Client: What is the target, and where is the site?

Consultant: It is a response regulator receiver protein from Natrinema versiforme, possibly just one domain. The site is a strand edge flanked by helices and loops.

Client: These are the starting sequences.

Target: MYKRQGRTALEQLSESIDVVLLDRHMPDITGDRVLEEIRAAGYDCWVIMVTAVDPGLDIVELDLDDYVTKPVTRAQLTRIIENLRVQSRYGDGDRRELESLSNKMETLEDEHSVEELTETEGYQRLESELKDLSDSLLEDIDE

Minibinder: PPPAGRYLRVLIPDPDADPDRLRRPRNLVAFLSRHYGMIDLDPDTVAYDVDEDGNIIVYLPLP

Structure prediction before any mutation:
């Protein structure tokens, strides 16, 4: 159950899993650790972090696609699926990353004032990453 | 077995699961309702697999 649980999830990812729902605070391995292993292995599935805890500023450093608090309702799951379908239909890695960065920004902005966020180095870096990606996408279109 | 047509494969790790118990659809739906709030799943029609370690793969049809 312990390490085997996290390793078994990685074995399933080799079969085109579209979405992973990770509880951030699993008993024997954290969702953060499993997310790191998923991305290190090169899988590009949607990873949705699920927890009872409101998000802190630390989520800036996580390569997740969305962050939801429990319970995960059918309406939320449907919204997650519709977002995934749009990104998968286009097959555009840069657009997916833009959506993931935007989701992180919205999550932080829901929990913190803009004044607090603009003084935070992690948030400043997130804004810079979003700008760089947006500028790159515009250059492809204009040229 | 996966359903026919287009679907999403949703992986739900479950470290505390009894895999044999979750292979009964009523137990699976109760688990997902209690722990994730997925209350609109029908045990008579839900498409899913459970592996030997208790990880759940739910097959969600695309609209």
């Amino acid at each position: 159950m312990y390490k085997r649980q996290g390793r078994t999830a990685l074995e399933q990812l080799s079969e085109s899993i579209d979405v992973v729902l990770l509880d951030r605070h699993m008993p024997d391995i954290t969702g953060d650790r499993v997310l790191e292993e998923i991305r290190a292995a090169g899988y590009d599935c949607w990873v949705i972090m699920v927890t009872a805890v409101d998000p802190g500023l630390d989520i800036v450093e996580l390569d997740l696609d969305d962050y939801v608090t429990k319970p995960v309702t059918r309406a939320q799951l449907t919204r997650i699926i519709e977002n995934l379908r749009v990104q998968s239909r286009y097959g555009d890695g840069d657009r997916r990353e833009l959506e993931s960065l935007s989701n992180k920004m919205e999550t932080l902005e829901d929990e913190h004032s803009v004044e607090e966020l603009t003084e935070t180095e992690g948030y400043q870096r997130l804004e810079s990453e979003l700008k760089d990606l947006s500028d790159s996408l515009l250059e492809d279109i204009d040229e | 077995p996966p359903p026919a047509g287009r679907y999403l494969r949703v992986l739900i790790p479950d470290p505390d699961a009894d895999p044999d118990r979750l292979r009964r659809p009523r137990n699976l739906v109760a688990f997902l309702s209690r722990h994730y709030g997925m209350i609109d799943l029908d045990p008579d029609t839900v498409a899913y697999d459970v592996d030997e370690d208790g990880n759940i793969i739910v097959y969600l049809p695309l609209p």

Consultant: The binder's first strand pairs with target Val19 and Leu21. Every structure and binding verdict here is computed, not measured.

Client: The first candidate has Asp16 to Glu and Asp40 to Asn. Asp16 grazes target Pro27, and Asp40 rests on target Arg74. Do they raise, lower or preserve binding?

Consultant: They lower predicted binding sharply. No reliable pose emerges, so the cause is unclear. The parent sequence, our best so far, stays.

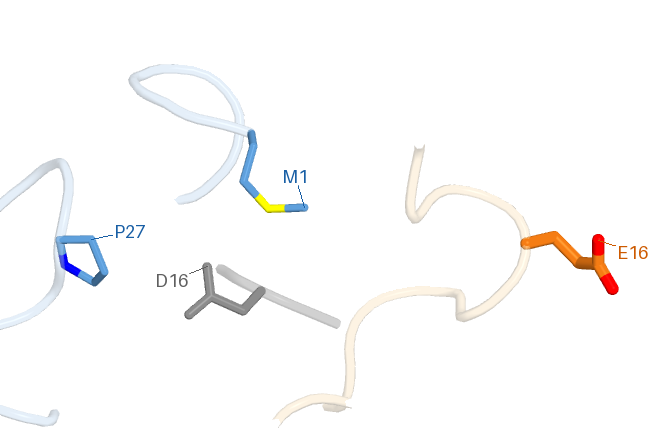
Asp16 to Glu, overlaid on the earlier pose near target Met1 and Pro27, with old side chains gray, new ones orange and target residues blue. In every panel, a dashed line is a polar contact in that particular model; only those that persist from model to model count as bonds in the text.

Client: What happens to affinity with Arg9 to Ala and Leu60 to Ile? Arg9 touches target Glu15 and Ile17 and pairs with Asp18 and Val19; Leu60 touches target Leu77 and Ile81.

Consultant: Predicted affinity falls, with no trustworthy pose. Losing arginine's long side chain may matter, but either mutation could be responsible.

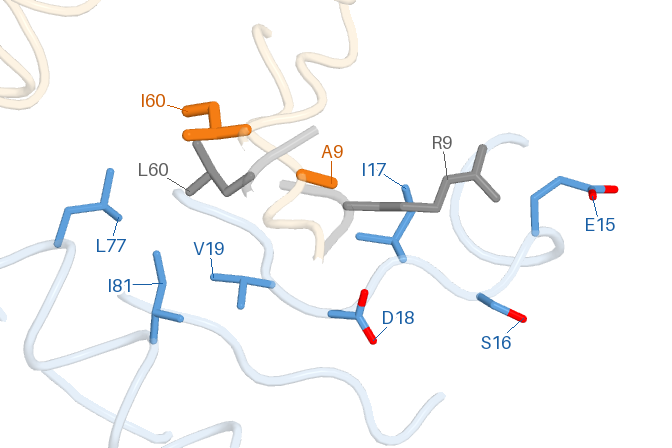
Arg9 to Ala and Leu60 to Ile, overlaid on the earlier pose by target Glu15, Ile17, Leu77 and Ile81.

Client: Is Leu11 to Met beneficial, detrimental or neutral? Leu11 sits against target Ala9, Gln12, Ile17 and Val20.

Consultant: Neutral, as modelled. Methionine keeps target Ala9, Ile17 and the strand pairing, which apparently suffices. Leucine stays.

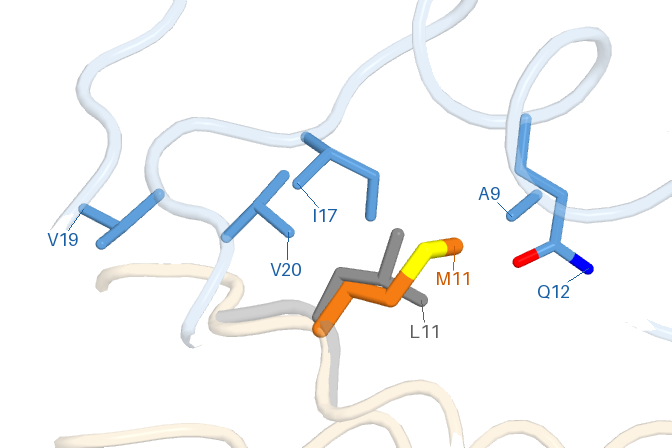
Leu11 to Met near target Ala9, Gln12, Ile17 and Val20.

Client: What does Ala4 to Pro do to binding? This loop residue has no lasting target contact.

Consultant: It raises predicted binding and joins the parent sequence. Proline makes no steady contact either, though binder Leu11 gains target Leu13. Loop stiffening is a possible explanation.

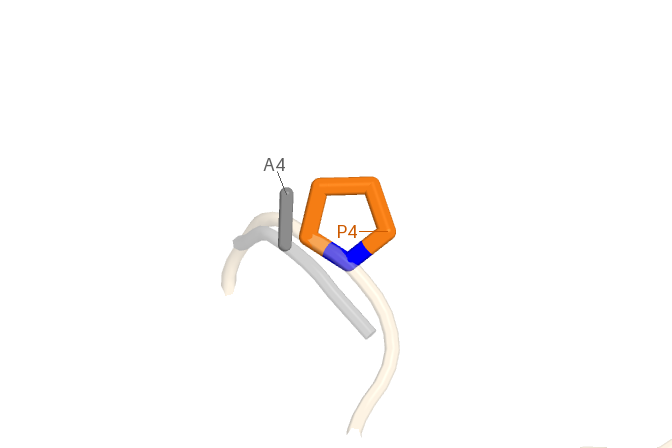
Ala4 to Pro, with the old binder overlaid on the new pose and no target residue close enough to draw.

Client: How does affinity respond to Leu8 to Val and Leu60 to Met? Leu8 touches target Asp18, Ile81 and Arg85; Leu60 touches target Arg74 and Leu77.

Consultant: Computed affinity holds steady, so neither is kept. Val8 retains target Asp18 and Ile81, and Met60 meets Leu77 and Ile81. These helix contacts seem tolerant of different hydrophobic shapes.

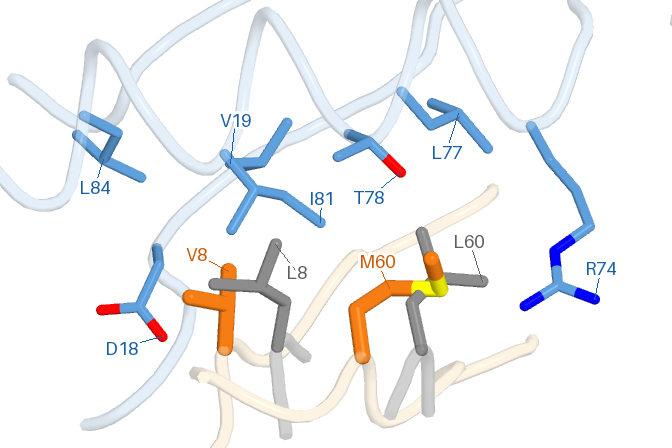
Leu8 to Val and Leu60 to Met near target Asp18, Leu77 and Ile81.

Client: How would you label Pro13 to Val with His35 to Thr? Pro13, in the first strand, contacts target Ala9, Val20 and Leu22; His35 makes a backbone hydrogen bond to target Lys70.

Consultant: Strongly beneficial in the prediction, and both enter the parent sequence. Val13 meets target Ala9, Leu22 and Met26 and pairs with Leu21 and Asp23. Thr35 pairs with target Val72, and binder Asp14 gains a salt bridge to target Lys70. Valine supplies the backbone NH that proline lacks, plausibly extending the sheet, but neither mutation is tested alone.

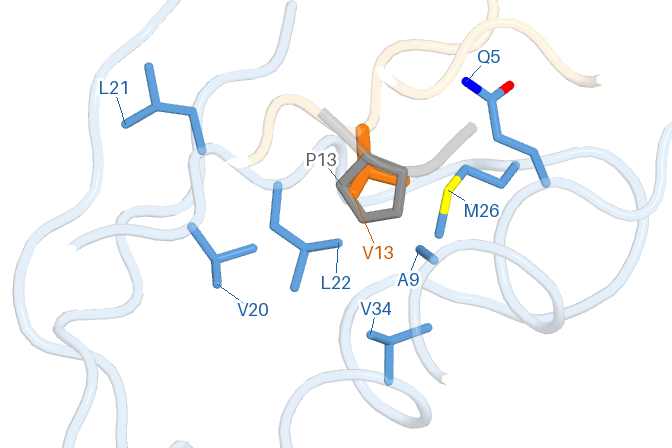
Pro13 to Val near target Ala9, Leu21, Leu22 and Met26.

Client: Do Ala17 to Val and Ile39 to Glu change binding? Ala17's backbone bonds to target Lys3, and Ile39 leans on target Arg74.

Consultant: They preserve predicted binding and are left out. Glu39 forms a salt bridge with target Arg74, while Val17 only brushes Lys3. The effects may cancel, or both may be small.

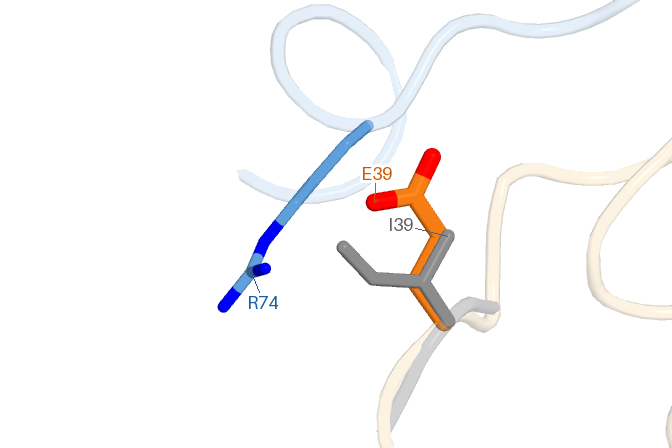
Ile39 to Glu beside target Arg74.

Client: What about affinity with Leu8 to Tyr and Asp14 to Thr? Leu8 touches target Asp18; Asp14 bonds to target Gln5 and bridges to Lys70, though near the like-charged Asp23.

Consultant: Expected affinity falls. Tyr8 adds hydrogen bonds to target Glu82 and Arg85, but Thr14 only skims Gln5 and Met26. Binder Asp16 also loses its bridge to target Lys70, so lost charge pairing may outweigh the gains.

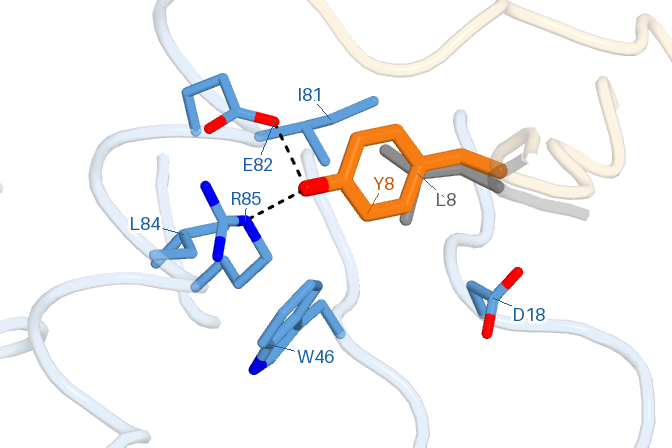
Leu8 to Tyr near target Asp18, Ile81, Glu82 and Arg85.

Client: Which label suits Val13 to Tyr with Asp14 to Tyr? Val13 pairs with target Leu21 and Asp23, and Asp14 bridges to target Lys70.

Consultant: Detrimental, by prediction. The pose shifts, Tyr13 loses the pairing with target Asp23, and Tyr14 lies against target Asp23, Met26 and Pro27 without a salt bridge. Bulk, lost charge or both could explain it.

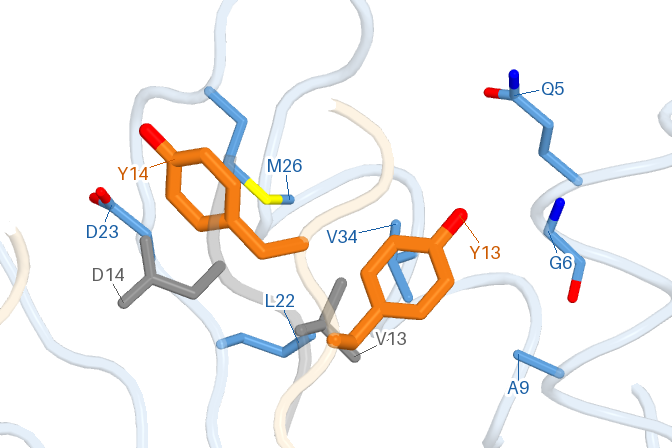
Val13 to Tyr and Asp14 to Tyr near target Leu22, Asp23 and Met26.

Client: Is binding altered by Val13 to Ile and Leu60 to Ile? Val13 nestles against target Ala9, Leu22 and Met26; Leu60 touches target Ile81.

Consultant: Modelled binding is preserved, and the parent sequence stands. Ile13 keeps the pairing and adds target Val20, while Ile60 loses steady contact. Position 13 seems comfortable with compact branched residues.

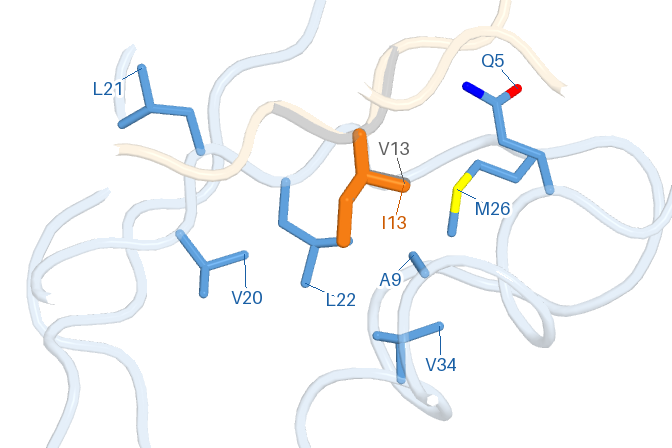
Val13 to Ile near target Ala9, Val20, Leu22 and Met26.

Client: Where does affinity go with Pro15 to Met and Asn55 to Gln? Pro15 contacts target Lys3, Asp23 and Met26; Asn55 hydrogen-bonds to target Gln5 and Thr8.

Consultant: Predicted affinity falls. Met15 trades its backbone bond to target Lys3 for one to Asp23, and Gln55 merely grazes target Ala9. The longer amide may fit poorly, though the loop mutation could contribute.

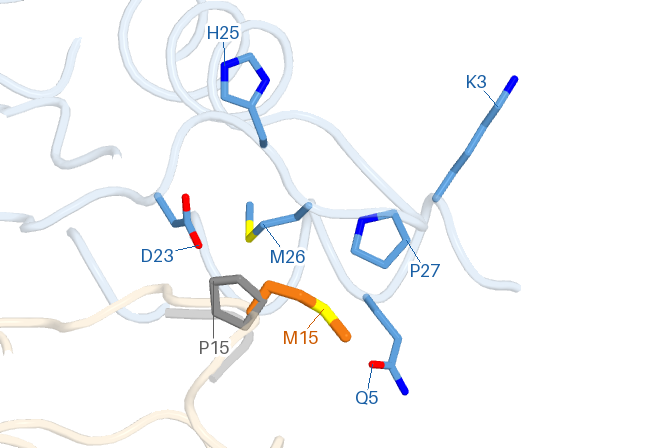
Pro15 to Met near target Lys3, Asp23, Met26 and Pro27.

Client: What is the verdict on Asp53 to Pro with Asn55 to Asp? Asp53 hydrogen-bonds to target Arg4 and Thr8, and Asn55 to target Gln5 and Thr8.

Consultant: Computed to be neutral, so neither is adopted. Pro53 rests on target Gln5 and Thr8 without hydrogen bonds, while Asp55 bonds to Gln5 and Ala9. Retained packing may compensate.

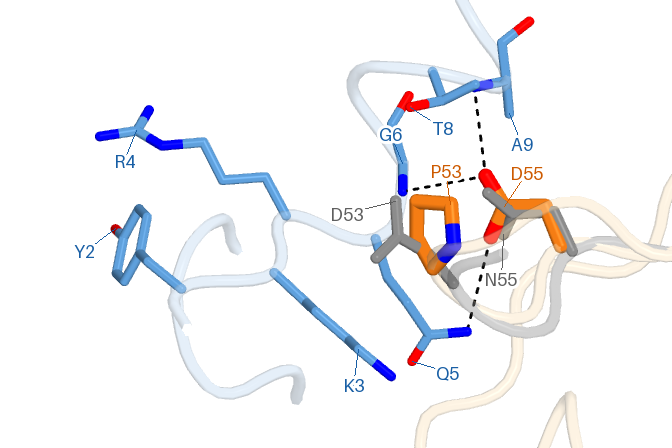
Asp53 to Pro and Asn55 to Asp near target Arg4, Gln5, Thr8 and Ala9.

Client: Do Asp16 to Asn and Ile57 to Val move binding? Asp16 bridges to target Lys70, and Ile57 touches target Ile17.

Consultant: They preserve expected binding and are set aside. Asn16 scarcely reaches target Lys70, suggesting that this bridge is dispensable. Val57 still meets target Ile17.

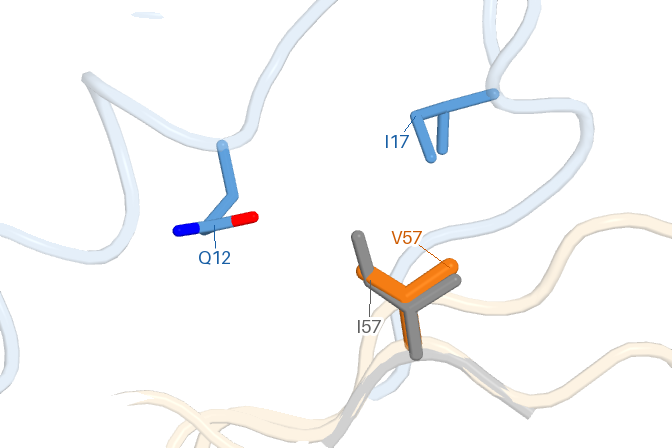
Ile57 to Val near target Gln12 and Ile17.

Client: What becomes of affinity with Leu8 to Lys and Gly54 to Ala? Leu8 contacts target Asp18, and Gly54 brushes target Gln5.

Consultant: Modelled affinity holds steady, leaving the parent sequence unchanged. Lys8 reaches target Leu84 and bonds to Ser88, while Ala54 remains marginal. Position 8 apparently accepts a polar tip.

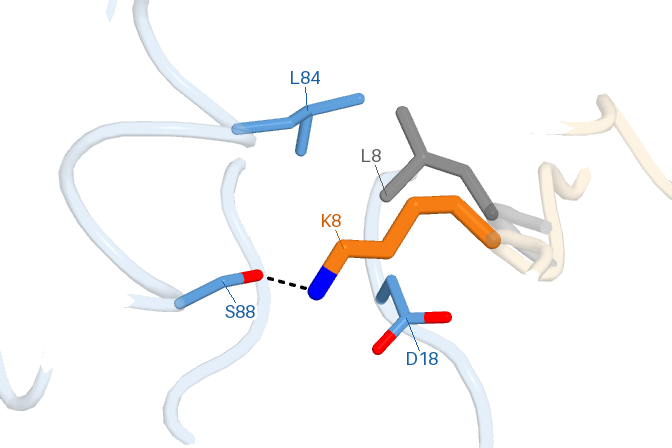
Leu8 to Lys near target Asp18, Leu84 and Ser88.

Client: How do you class Ile12 to Val with Ile57 to Val? They touch target Leu21 and Ile17, respectively.

Consultant: Neutral in the prediction, and not kept. Both contacts survive, so the extra carbons probably add little.

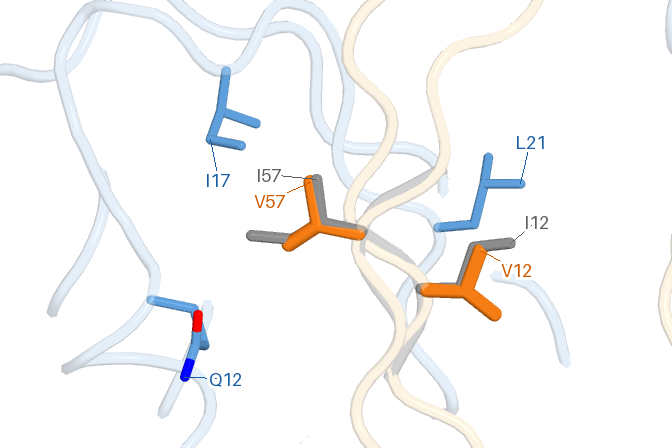
Ile12 to Val and Ile57 to Val near target Gln12, Ile17 and Leu21.

Client: Do Leu8 to Gln and Tyr36 to Arg raise, lower or preserve binding? Leu8 touches target Asp18; Tyr36, in a helix, covers target Leu21 and Val50.

Consultant: They raise predicted binding, and both join the parent sequence. Gln8 hydrogen-bonds to target Gln87 and the Leu84 backbone. Arg36 keeps tyrosine's contacts and adds target Ile80. These gains may outweigh its nearness to the positive target Lys70 and the lost pairing with target Val72, but the credit cannot be divided.

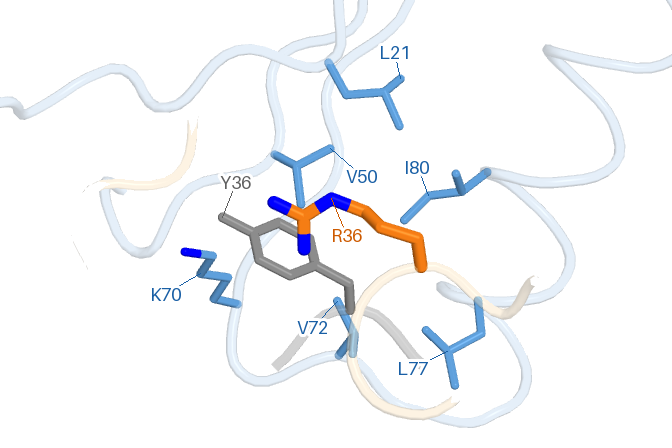
Tyr36 to Arg near target Leu21, Val50, Lys70 and Ile80.

Client: What happens to affinity with Asn55 to Asp alone? Asn55 bonds to target Gln5 and touches Ala9.

Consultant: Computed affinity falls. Asp55 still bonds to target Gln5, but binder Asp53 loses contacts with target Lys3 and Gln5. The neighboring aspartates may repel, which would fit the neutral result when position 53 is proline.

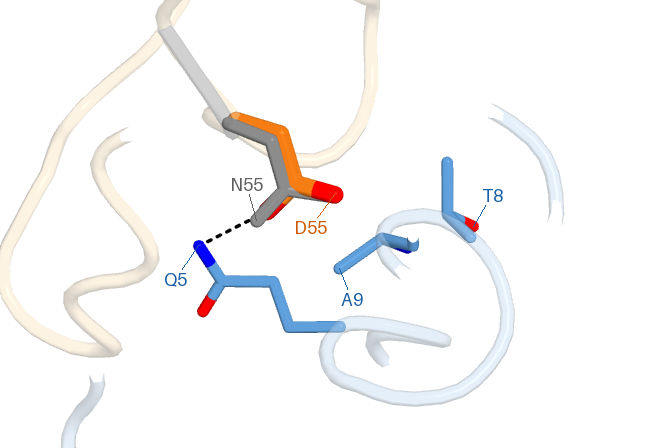
Asn55 to Asp near target Gln5, Thr8 and Ala9.

Client: Which design comes out best?

Consultant: The one combining Ala4 to Pro, Leu8 to Gln, Pro13 to Val, His35 to Thr and Tyr36 to Arg. Its modelled interface is confident, and its predicted binding is far better than at the start.

Final sequence: PPPPGRYQRVLIVDPDADPDRLRRPRNLVAFLSRTRGMIDLDPDTVAYDVDEDGNIIVYLPLP

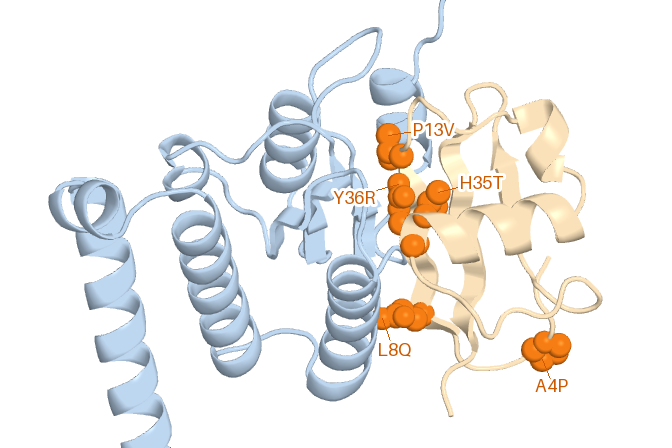
The final complex, with the target pale blue, the binder pale orange and side chains that differ from the start as orange spheres.

Client: So what does this target want?

Consultant: The predictions favor a binder strand, positions 9 to 13, paired along target Asp18 to Asp23, with hydrophobic side chains at 10 to 12 and valine or isoleucine at 13. Around it, they favor Pro4, Arg9 against target Ile17, Asp14 facing target Lys70, and Asn55 by target Gln5. Gln8 with Arg36 suits the helix carrying target Ile80 and Leu84, and Thr35 comes paired with Val13.

They disfavor aspartate at 55 beside Asp53. With less certainty, since these mutations come in pairs, they argue against proline or tyrosine at 13, removing Asp14's charge, shortening Arg9, lengthening Asn55, and combining Glu16 with Asn40.